# Redesigning a nanobody against a Dps family protein

The target is a DNA-binding ferritin-like protein (Dps family) from Actinomycetes.

Target sequence: MSALIEKVVGDIGEKKRWQQYRARVRELPPGHRTAVEALERYLLRRGAITEGGVLVDLHEELVGTFEQAASRGTPIGEVVGADPVRFAEVLLGGYAAGEWIAGERQRLVAAFAAAQAQDGAAS

Starting nanobody, numbered sequentially rather than by an antibody scheme: EVQLQASGGGLVQAGGSLRLSCAASRSILNILLSGWYRQAPGKQRELVASINSRGYTYYPDSVKGRFAISRDNAENTVYLQMNSLKPEDTAVYYCNTVAASYREFWGQGTQVTVSS

Computed backbone of the complex, before any changes:
């Protein structure tokens, strides 16, 4: 288990669930497996989750989503849409407490206030 | 063709309670996040509650302890229980659901007015 995972996933039950998650990823079709591994790398390096149980919950949802897609023949591009980063951030935001969601919402709000000011100045 | 229908708004005295409902016209596959937003006149839309597929919830400090979001998967409905309402909670409330494949659904607004 990598140093990052061992730092966050502490108790024996969480470690067992993580190992089961890894096994589920390995059993995915090659394209789906590659997608999950890329998303996992992004989510772990993002570093927003400090609770091992929460980290495992997030990754169990991740692999479950792709298992369901694989069983239905859904292409990975349909699962994540055109922007896999947005997919990852929405998924993460549901787990990482509202700090991520609030920050992204405030950023969006600020961008629209600026755009509206530019639009009003042009009229 | 999924539609979200928000309801339950109205006029209430300060300190009162309301329960908002957001019903989907059919089940939505692979829900990532559902939430409630509000927008007062002249203000920007803000998130007031969210709930993910595992039941994790978030509330901003302005409503924490007063608002509670929940989901009933059998009814395809997300609820917002609003207690201890204040005049500053007056706004149009919108629900939304984000699902995989960039499927994002918004309900129409329901007006909540809190008199002092």
């Amino acid at each position: 288990m990598s140093a990052l995972i061992e730092k966050v996933v502490g108790d024996i039950g969480e470690k067992k669930r993580w190992q089961q998650y890894r096994a589920r990823v390995r059993e995915l079709p090659p394209g789906h497996r590659t997608a999950v591994e890329a998303l996992e790398r992004y989510l772990l390096r993002r570093g927003a989750i400090t609770e091992g149980g929460v980290l495992v919950d997030l990754h169990e949802e991740l692999v479950g989503t792709f298992e369901q897609a694989a069983s239905r023949g859904t292409p990975i591009g349909e699962v994540v849409g055109a922007d896999p980063v947005r997919f990852a951030e929405v998924l993460l935001g549901g787990y990482a407490a509202g700090e991520w969601i609030a920050g992204e919402r405030q950023r969006l709000v600020a961008a629209f206030a600026a755009a509206q000011a530019q639009d009003g100045a042009a009229s | 063709e999924v539609q979200l229908q928000a309801s339950g708004g109205g006029l209430v005295q300060a300190g009162g309670s309301l329960r908002l409902s957001c019903a989907a016209s059919r089940s939505i596959l692979n829900i990532l996040l559902s939430g409630w937003y509000r927008q007062a006149p002249g203000k920007q839309r803000e998130l007031v509650a969210s709930i993910n597929s595992r039941g994790y919830t978030y509330y901003p400090d302005s409503v924490k302890g007063r608002f509670a979001i929940s989901r009933d998967n059998a009814e395809n409905t997300v609820y917002l229980q609003m207690n201890s309402l204040k005049p500053e909670d007056t706004a149009v409330y919108y629900c939304n659901t984000v699902a995989a494949s960039y499927r994002e659904f918004w309900g129409q607004g329901t007006q909540v007015t809190v008199s002092s």

All structures and outcomes here are a model's predictions, plausible but untested by experiment.

## Trial 1: Ala100Gly, Ser101Ala, Tyr102Leu

In the binder's CDR3 loop, Ala100 grazes target Val79 and Phe87, and Ser101 hydrogen-bonds to the backbone of target Glu78 and Val79. Tyr102 hydrogen-bonds to target Asp83 and rests against it and Arg86.

By the model, the variant is more likely to bind than the start, and it becomes the current lead. Gly100 makes little contact, Ala101 keeps the Val79 backbone bond, and Leu102 lies against Arg86 and Phe87. Nonpolar packing may outweigh the lost hydrogen bonds, though the three swaps share the credit.

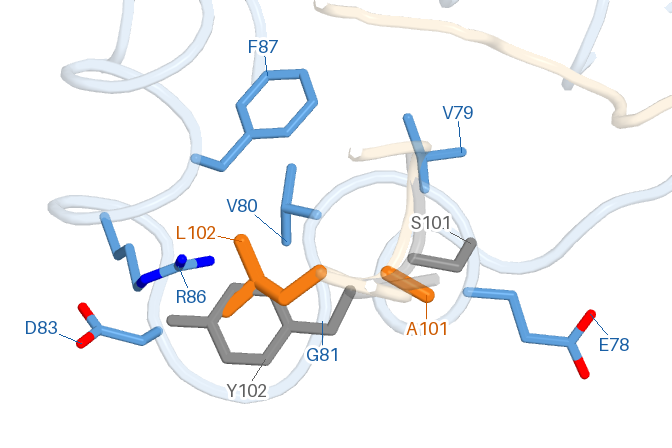
Tyr102Leu and Ser101Ala near target Glu78, Val79, Arg86 and Phe87, with old side chains gray, new ones orange and target residues blue. These views use one predicted model apiece and draw its polar contacts as dashes; the discussion ignores those that don't recur across predictions.

## Trial 2: Asn52His, Gly100Lys, Ala101Trp

Asn52, in CDR2, hydrogen-bonds to the backbone of target Gly94 and touches Tyr95. Gly100 and Ala101 sit by target Glu78 and Val79.

The model rates this design far less likely to bind than the current lead and cannot place it reliably. Every swap adds bulk, so crowding is a possible cause.

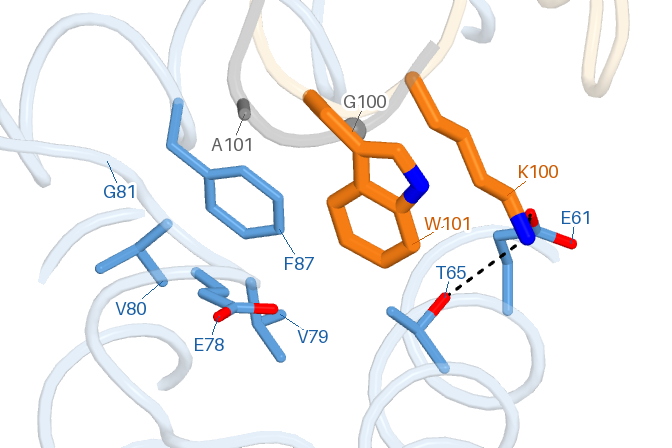
Ala101Trp and Gly100Lys beside target Glu78, Val79 and Phe87.

## Trial 3: Asn52Ile, Tyr58Thr

Binder Asn52 bonds to target Gly94, while Tyr58 leans on target Glu99.

Binding becomes far less likely in the prediction, with no dependable pose. Isoleucine's side chain cannot hydrogen-bond, which may matter, but its effect is mixed with that of removing the tyrosine.

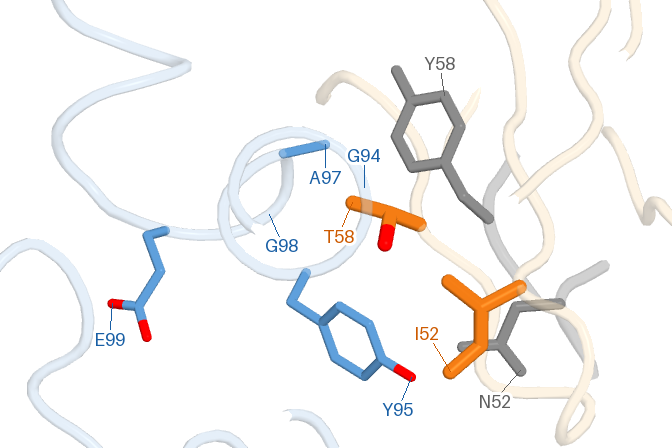
Tyr58Thr and Asn52Ile with target Gly94, Tyr95 and Glu99.

## Trial 4: Arg54Lys, Tyr56Glu, Leu102Ile

Binder Arg54 forms salt bridges with target Asp57 and Glu60, despite the target's positive Arg17 nearby. Tyr56 hydrogen-bonds to that same aspartate, and Leu102 meets target Arg86 and Phe87.

This variant is predicted to be much less likely to bind, and its placement is uncertain. Glu56 would put a negative charge beside Asp57, a plausible source of repulsion.

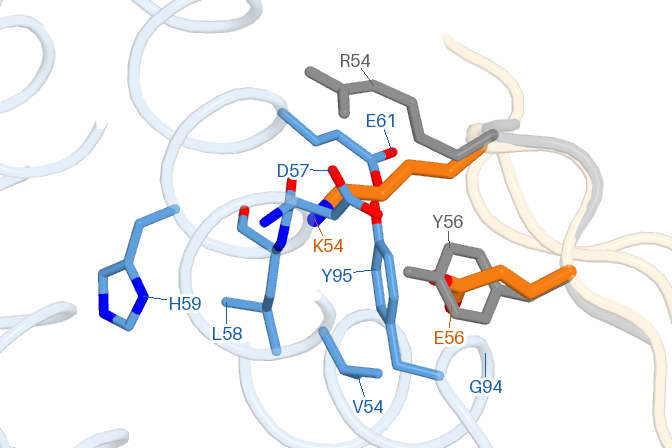
Arg54Lys and Tyr56Glu, overlaid on the earlier design's pose, near target Val54, Asp57 and Tyr95.

## Trial 5: Tyr56Thr

Besides bonding to target Asp57, binder Tyr56 nestles against target Val54 and Tyr95.

This swap alone makes binding far less likely, by the model. No clear pose emerges. Threonine keeps a hydroxyl, but it is probably too short to replace either the ring's packing or the bond to Asp57.

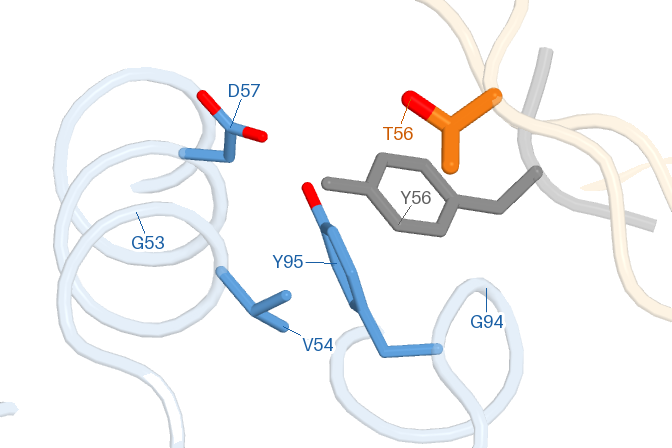
Tyr56Thr among target Val54, Asp57 and Tyr95.

## Trial 6: Ile31Phe, Asn52Arg, Arg54Ser

Ile31, in CDR1, brushes target Glu61. Asn52 holds the target's Gly94 backbone, and Arg54 pairs with target Asp57 and Glu60.

The model finds the result less likely to bind. Arg52 forms a salt bridge with Glu61 and bonds to the backbone of target Val90 and Leu91. Ser54 bonds to target Tyr95, while Phe31 finds no lasting partner. The pose shifts, costing binder Leu32, Ser53 and Tyr56 some contact, so the new bonds apparently fail to repay what is lost.

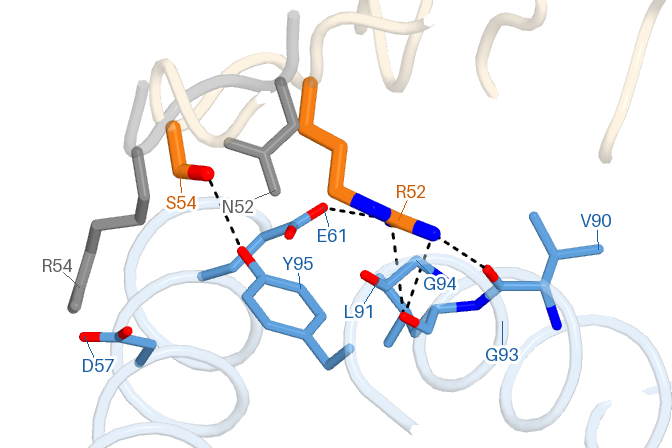
Asn52Arg and Arg54Ser near target Glu61, Val90, Leu91 and Tyr95.

## Trial 7: Arg54Asn, Tyr56Asn, Leu102His

Binder Arg54 and Tyr56 both engage target Asp57 and Tyr95, while Leu102 touches target Arg86 and Phe87.

The predicted chance of binding drops sharply, leaving no trustworthy structure. Losing a positive charge, an aromatic ring and a nonpolar contact together probably weakens both loops' hold.

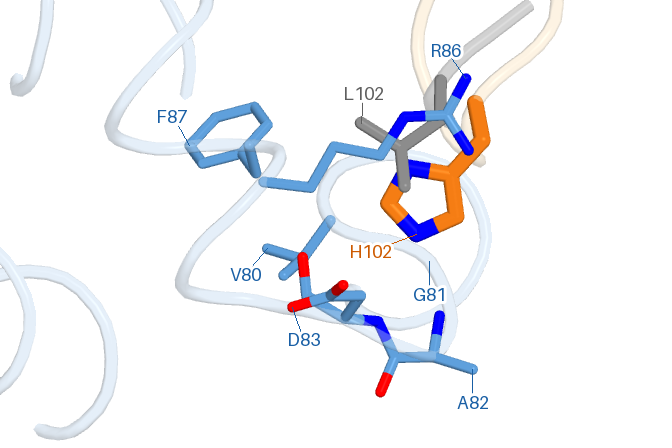
Leu102His beside target Asp83, Arg86 and Phe87.

## Trial 8: Asn52Val, Arg54Tyr, Tyr58Asn

These CDR2 positions supply the bond to target Gly94, the salt bridges to Asp57 and Glu60, and a contact with Glu99, respectively.

The design comes out far less likely to bind, and the model settles on no pose. Valine lacks the amide and tyrosine lacks the charge, so either loss could contribute.

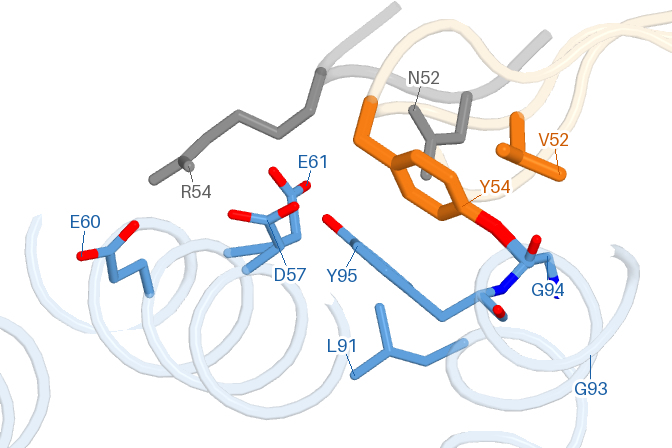
Arg54Tyr and Asn52Val with target Asp57, Glu60 and Gly94.

## Trial 9: Leu33Ile, Asn52Asp

Binder Leu33 lightly touches target Val90 and Gly94, where Asn52 makes its backbone bond.

Binding is much less likely, by the model, and the complex is poorly defined. Aspartate has asparagine's shape, but its charged side chain cannot donate a hydrogen bond. That may explain the loss, although Leu33Ile cannot be ruled out.

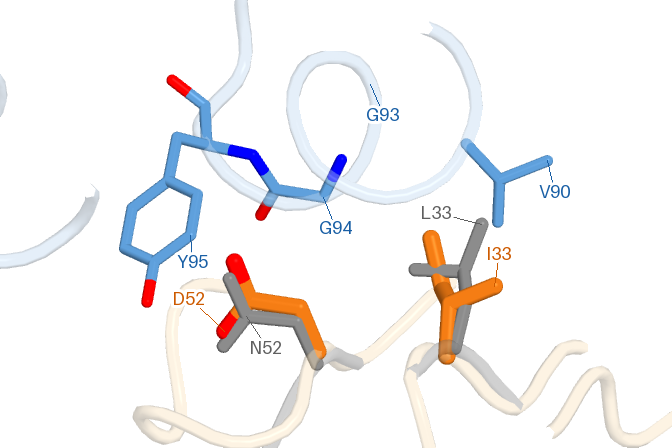
Asn52Asp and Leu33Ile, overlaid on the earlier design's pose, near target Val90, Gly94 and Tyr95.

## Trial 10: Asn52Ser

Here the only residue changed is binder Asn52, the partner of target Gly94 and Tyr95.

The model judges the serine variant far less likely to bind and gives it no reliable position. Being small and polar seems insufficient here, which suggests that the amide's reach and geometry matter.

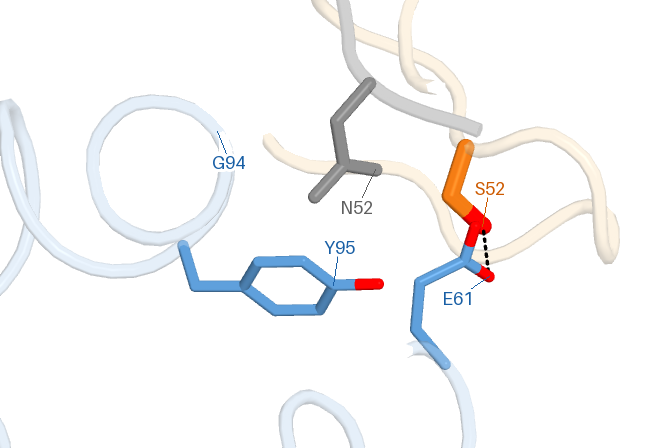
Asn52Ser beside target Glu61, Gly94 and Tyr95.

## Trial 11: Leu32Tyr, Gly100Met, Ala101Trp

Binder Leu32 rests on target Phe87 and Val90, while Gly100 and Ala101 border target Glu78 and Val79.

Together the swaps make predicted binding less likely. Tyr32 keeps Phe87 and bonds to the Val79 backbone, but leaves Val90. Met100 and Trp101 contact Glu78, which replaces Val79 as position 101's backbone partner. Binder Arg54 also loses packing against target Asp57 and Tyr95, so the added bulk may disturb the wider fit.

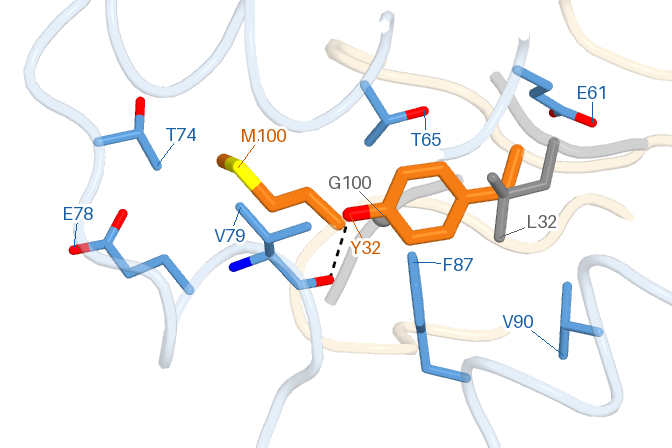
Leu32Tyr and Gly100Met near target Glu78, Val79, Phe87 and Val90.

## Trial 12: Leu29Phe, Gly100Ala, Leu102Tyr

Binder Leu29 skims target Arg72, Gly100 skims target Glu78 and Val79, and Leu102 sits against target Arg86 and Phe87.

According to the model, this combination is less likely to bind. Phe29 settles against Arg72 and Ala100 makes only slight contact. Tyr102 keeps Arg86 but gives up Phe87, a possible reason for the decline.

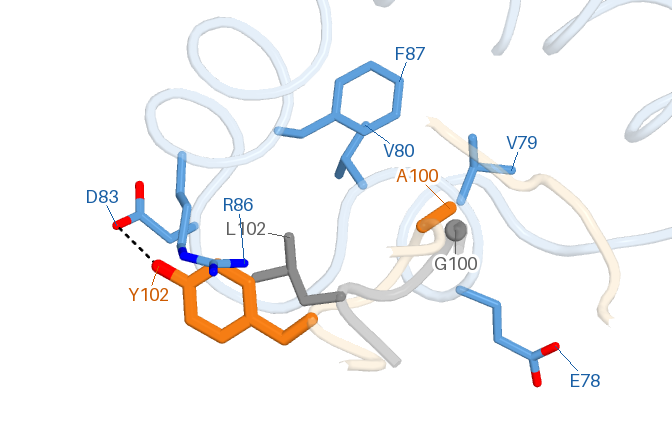
Leu102Tyr and Gly100Ala with target Val79, Arg86 and Phe87.

## Trial 13: Leu32Ser, Leu33Asn, Tyr56Leu

Binder Leu32 covers target Phe87 and Val90, with Leu33 at the edge of that patch. Tyr56 contacts target Val54, Asp57 and Tyr95.

The variant is computed to be far less likely to bind, with no convincing pose. Polar side chains probably suit the nonpolar patch poorly, and Leu56 offers neither tyrosine's ring nor its hydroxyl.

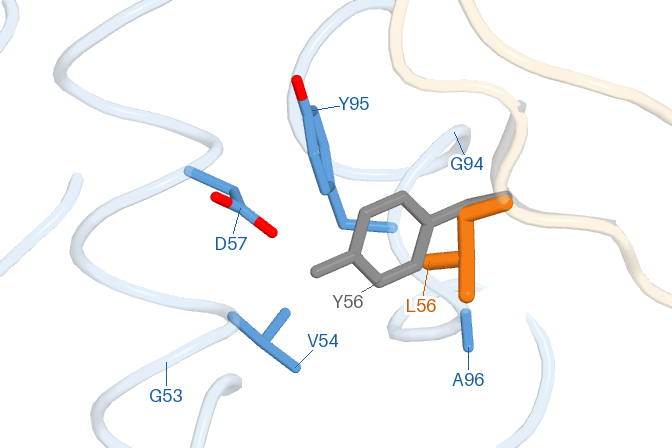
Tyr56Leu, overlaid on the earlier design's pose, near target Val54, Asp57 and Tyr95.

## Trial 14: Leu29Asp, Val98Met

The current lead is still the design from trial 1. Its Leu29 just reaches target Arg72, and its Val98 touches target Val90.

The pair makes binding more likely, by the model, and both swaps enter the current lead. The contacts hardly change, so they do not explain the gain. Asp29 may benefit from the opposite charge of Arg72, or the flexible Met98 may fit Val90 better.

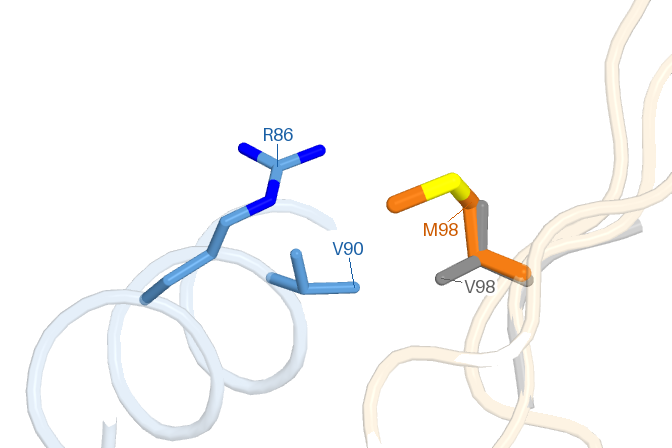
Val98Met beside target Arg86 and Val90.

## Trial 15: Asn30Phe

Binder Asn30, in CDR1, has no consistent contact with the target.

With phenylalanine, the design is predicted to be more likely to bind and becomes the current lead. The ring lies against target Thr65, Gln68, Ala69, Thr74 and Val79, and binder Arg54 gains contact with target Glu61. The benefit likely comes from burying previously unused surface, since even threonine and glutamine offer carbon atoms for a ring to cover.

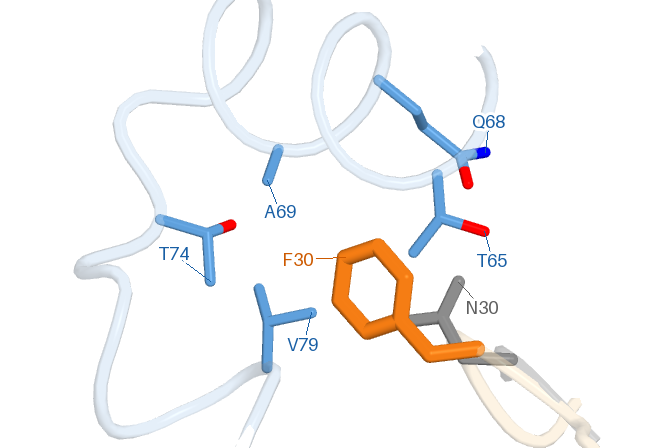
Asn30Phe among target Thr65, Gln68, Ala69, Thr74 and Val79.

## Trial 16: Ser34Asp, Ser53Pro, Tyr58Asn

Binder Ser53 hydrogen-bonds to target Glu61. In the current lead, neither Ser34 nor Tyr58 touches the target steadily.

The model rates this variant more likely to bind, so all three swaps carry forward. Pro53 rests against Glu61 without the hydrogen bond, Asn58 bonds to target Glu99, and Asp34 has no steady partner. The new bond or a loop stiffened by proline could help, but their effects cannot be separated.

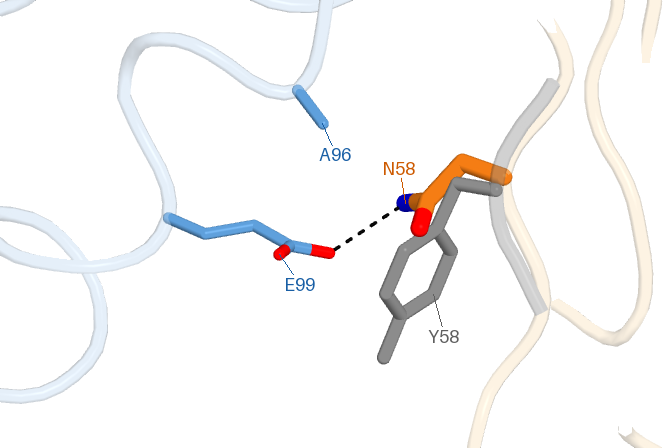
Tyr58Asn near target Ala96 and Glu99.

## Trial 17: Leu33Thr, Leu102Arg

Binder Leu33 grazes target Gly94, and Leu102 now contacts target Arg86, Phe87 and Val90.

Modelled binding becomes far less likely. Thr33 only brushes Val90. Arg102 gains a salt bridge with target Asp83, and binder Glu104 gains one with Arg86. However, Arg102 leaves Phe87 and Val90 and brings its positive charge close to Arg86, costs that may exceed those gains.

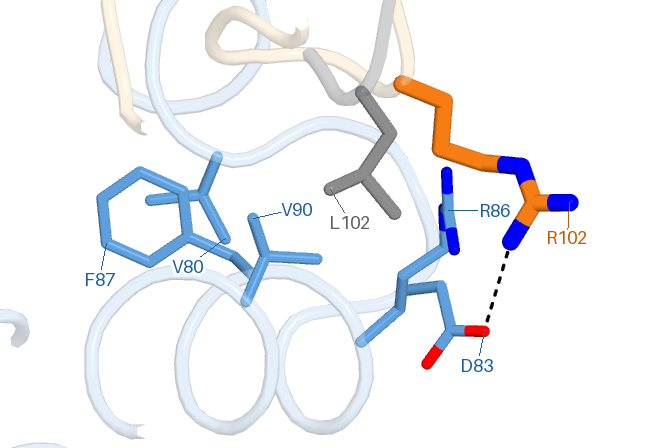
Leu102Arg with target Asp83, Arg86, Phe87 and Val90.

## Trial 18: Leu102Tyr

This swap restores the starting residue where binder Leu102 meets target Arg86, Phe87 and Val90.

The reversion is less likely to bind, by the model, and is not kept. Tyr102 lies along target Gly81, Ala82, Asp83 and Arg86 and bonds to the Asp83 backbone. With no other swap involved, the result suggests that covering Phe87 and Val90 is worth more than these new contacts.

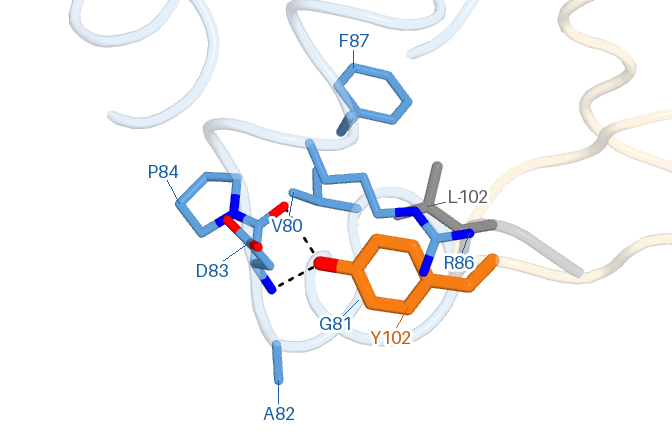
Leu102Tyr beside target Gly81, Ala82, Asp83 and Arg86.

## The final design

The best design is the current lead from trial 16, which the model finds far more likely to bind than the start. It carries Leu29Asp, Asn30Phe, Ser34Asp, Ser53Pro, Tyr58Asn, Val98Met, Ala100Gly, Ser101Ala and Tyr102Leu. Its interface is confidently predicted and includes a salt bridge from Asp29 to target Arg72.

Final sequence: EVQLQASGGGLVQAGGSLRLSCAASRSIDFILLDGWYRQAPGKQRELVASINPRGYTNYPDSVKGRFAISRDNAENTVYLQMNSLKPEDTAVYYCNTMAGALREFWGQGTQVTVSS

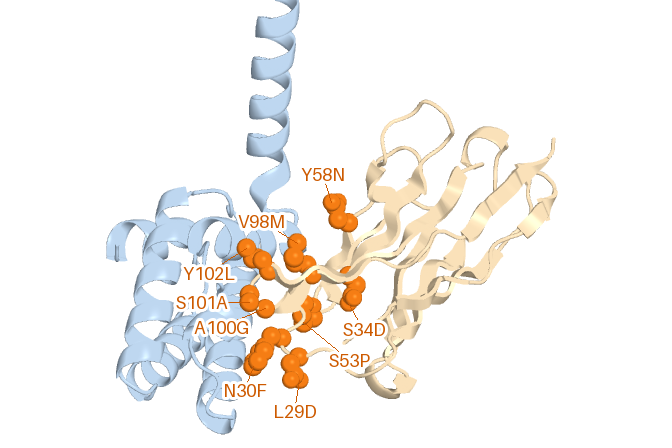
The final complex, with the target pale blue, the binder pale orange and side chains that differ from the start as orange spheres.

## What this target wants from a binder

In CDR2, the predictions favor Asn52 for bonding to the target's Gly94 backbone, and Tyr56 for its ring and hydroxyl at target Val54, Asp57 and Tyr95. Single swaps support both. Arg54 complements the target's acidic Asp57 and Glu60, though it is only ever changed alongside other residues.

In CDR1 and CDR3, they favor nonpolar coverage: Phe30 against the target surface around Thr65 and Ala69, and Leu32, Met98 and Leu102 over the target's Phe87 and Val90 patch. Combined swaps give weaker support to small residues at binder positions 100 and 101, an acid at 29, proline at 53 and an amide at 58.

The predictions argue against replacing binder Asn52 or Tyr56, enlarging positions 100 and 101 together, or trading the nonpolar contacts of Leu102 for a hydrogen bond or salt bridge.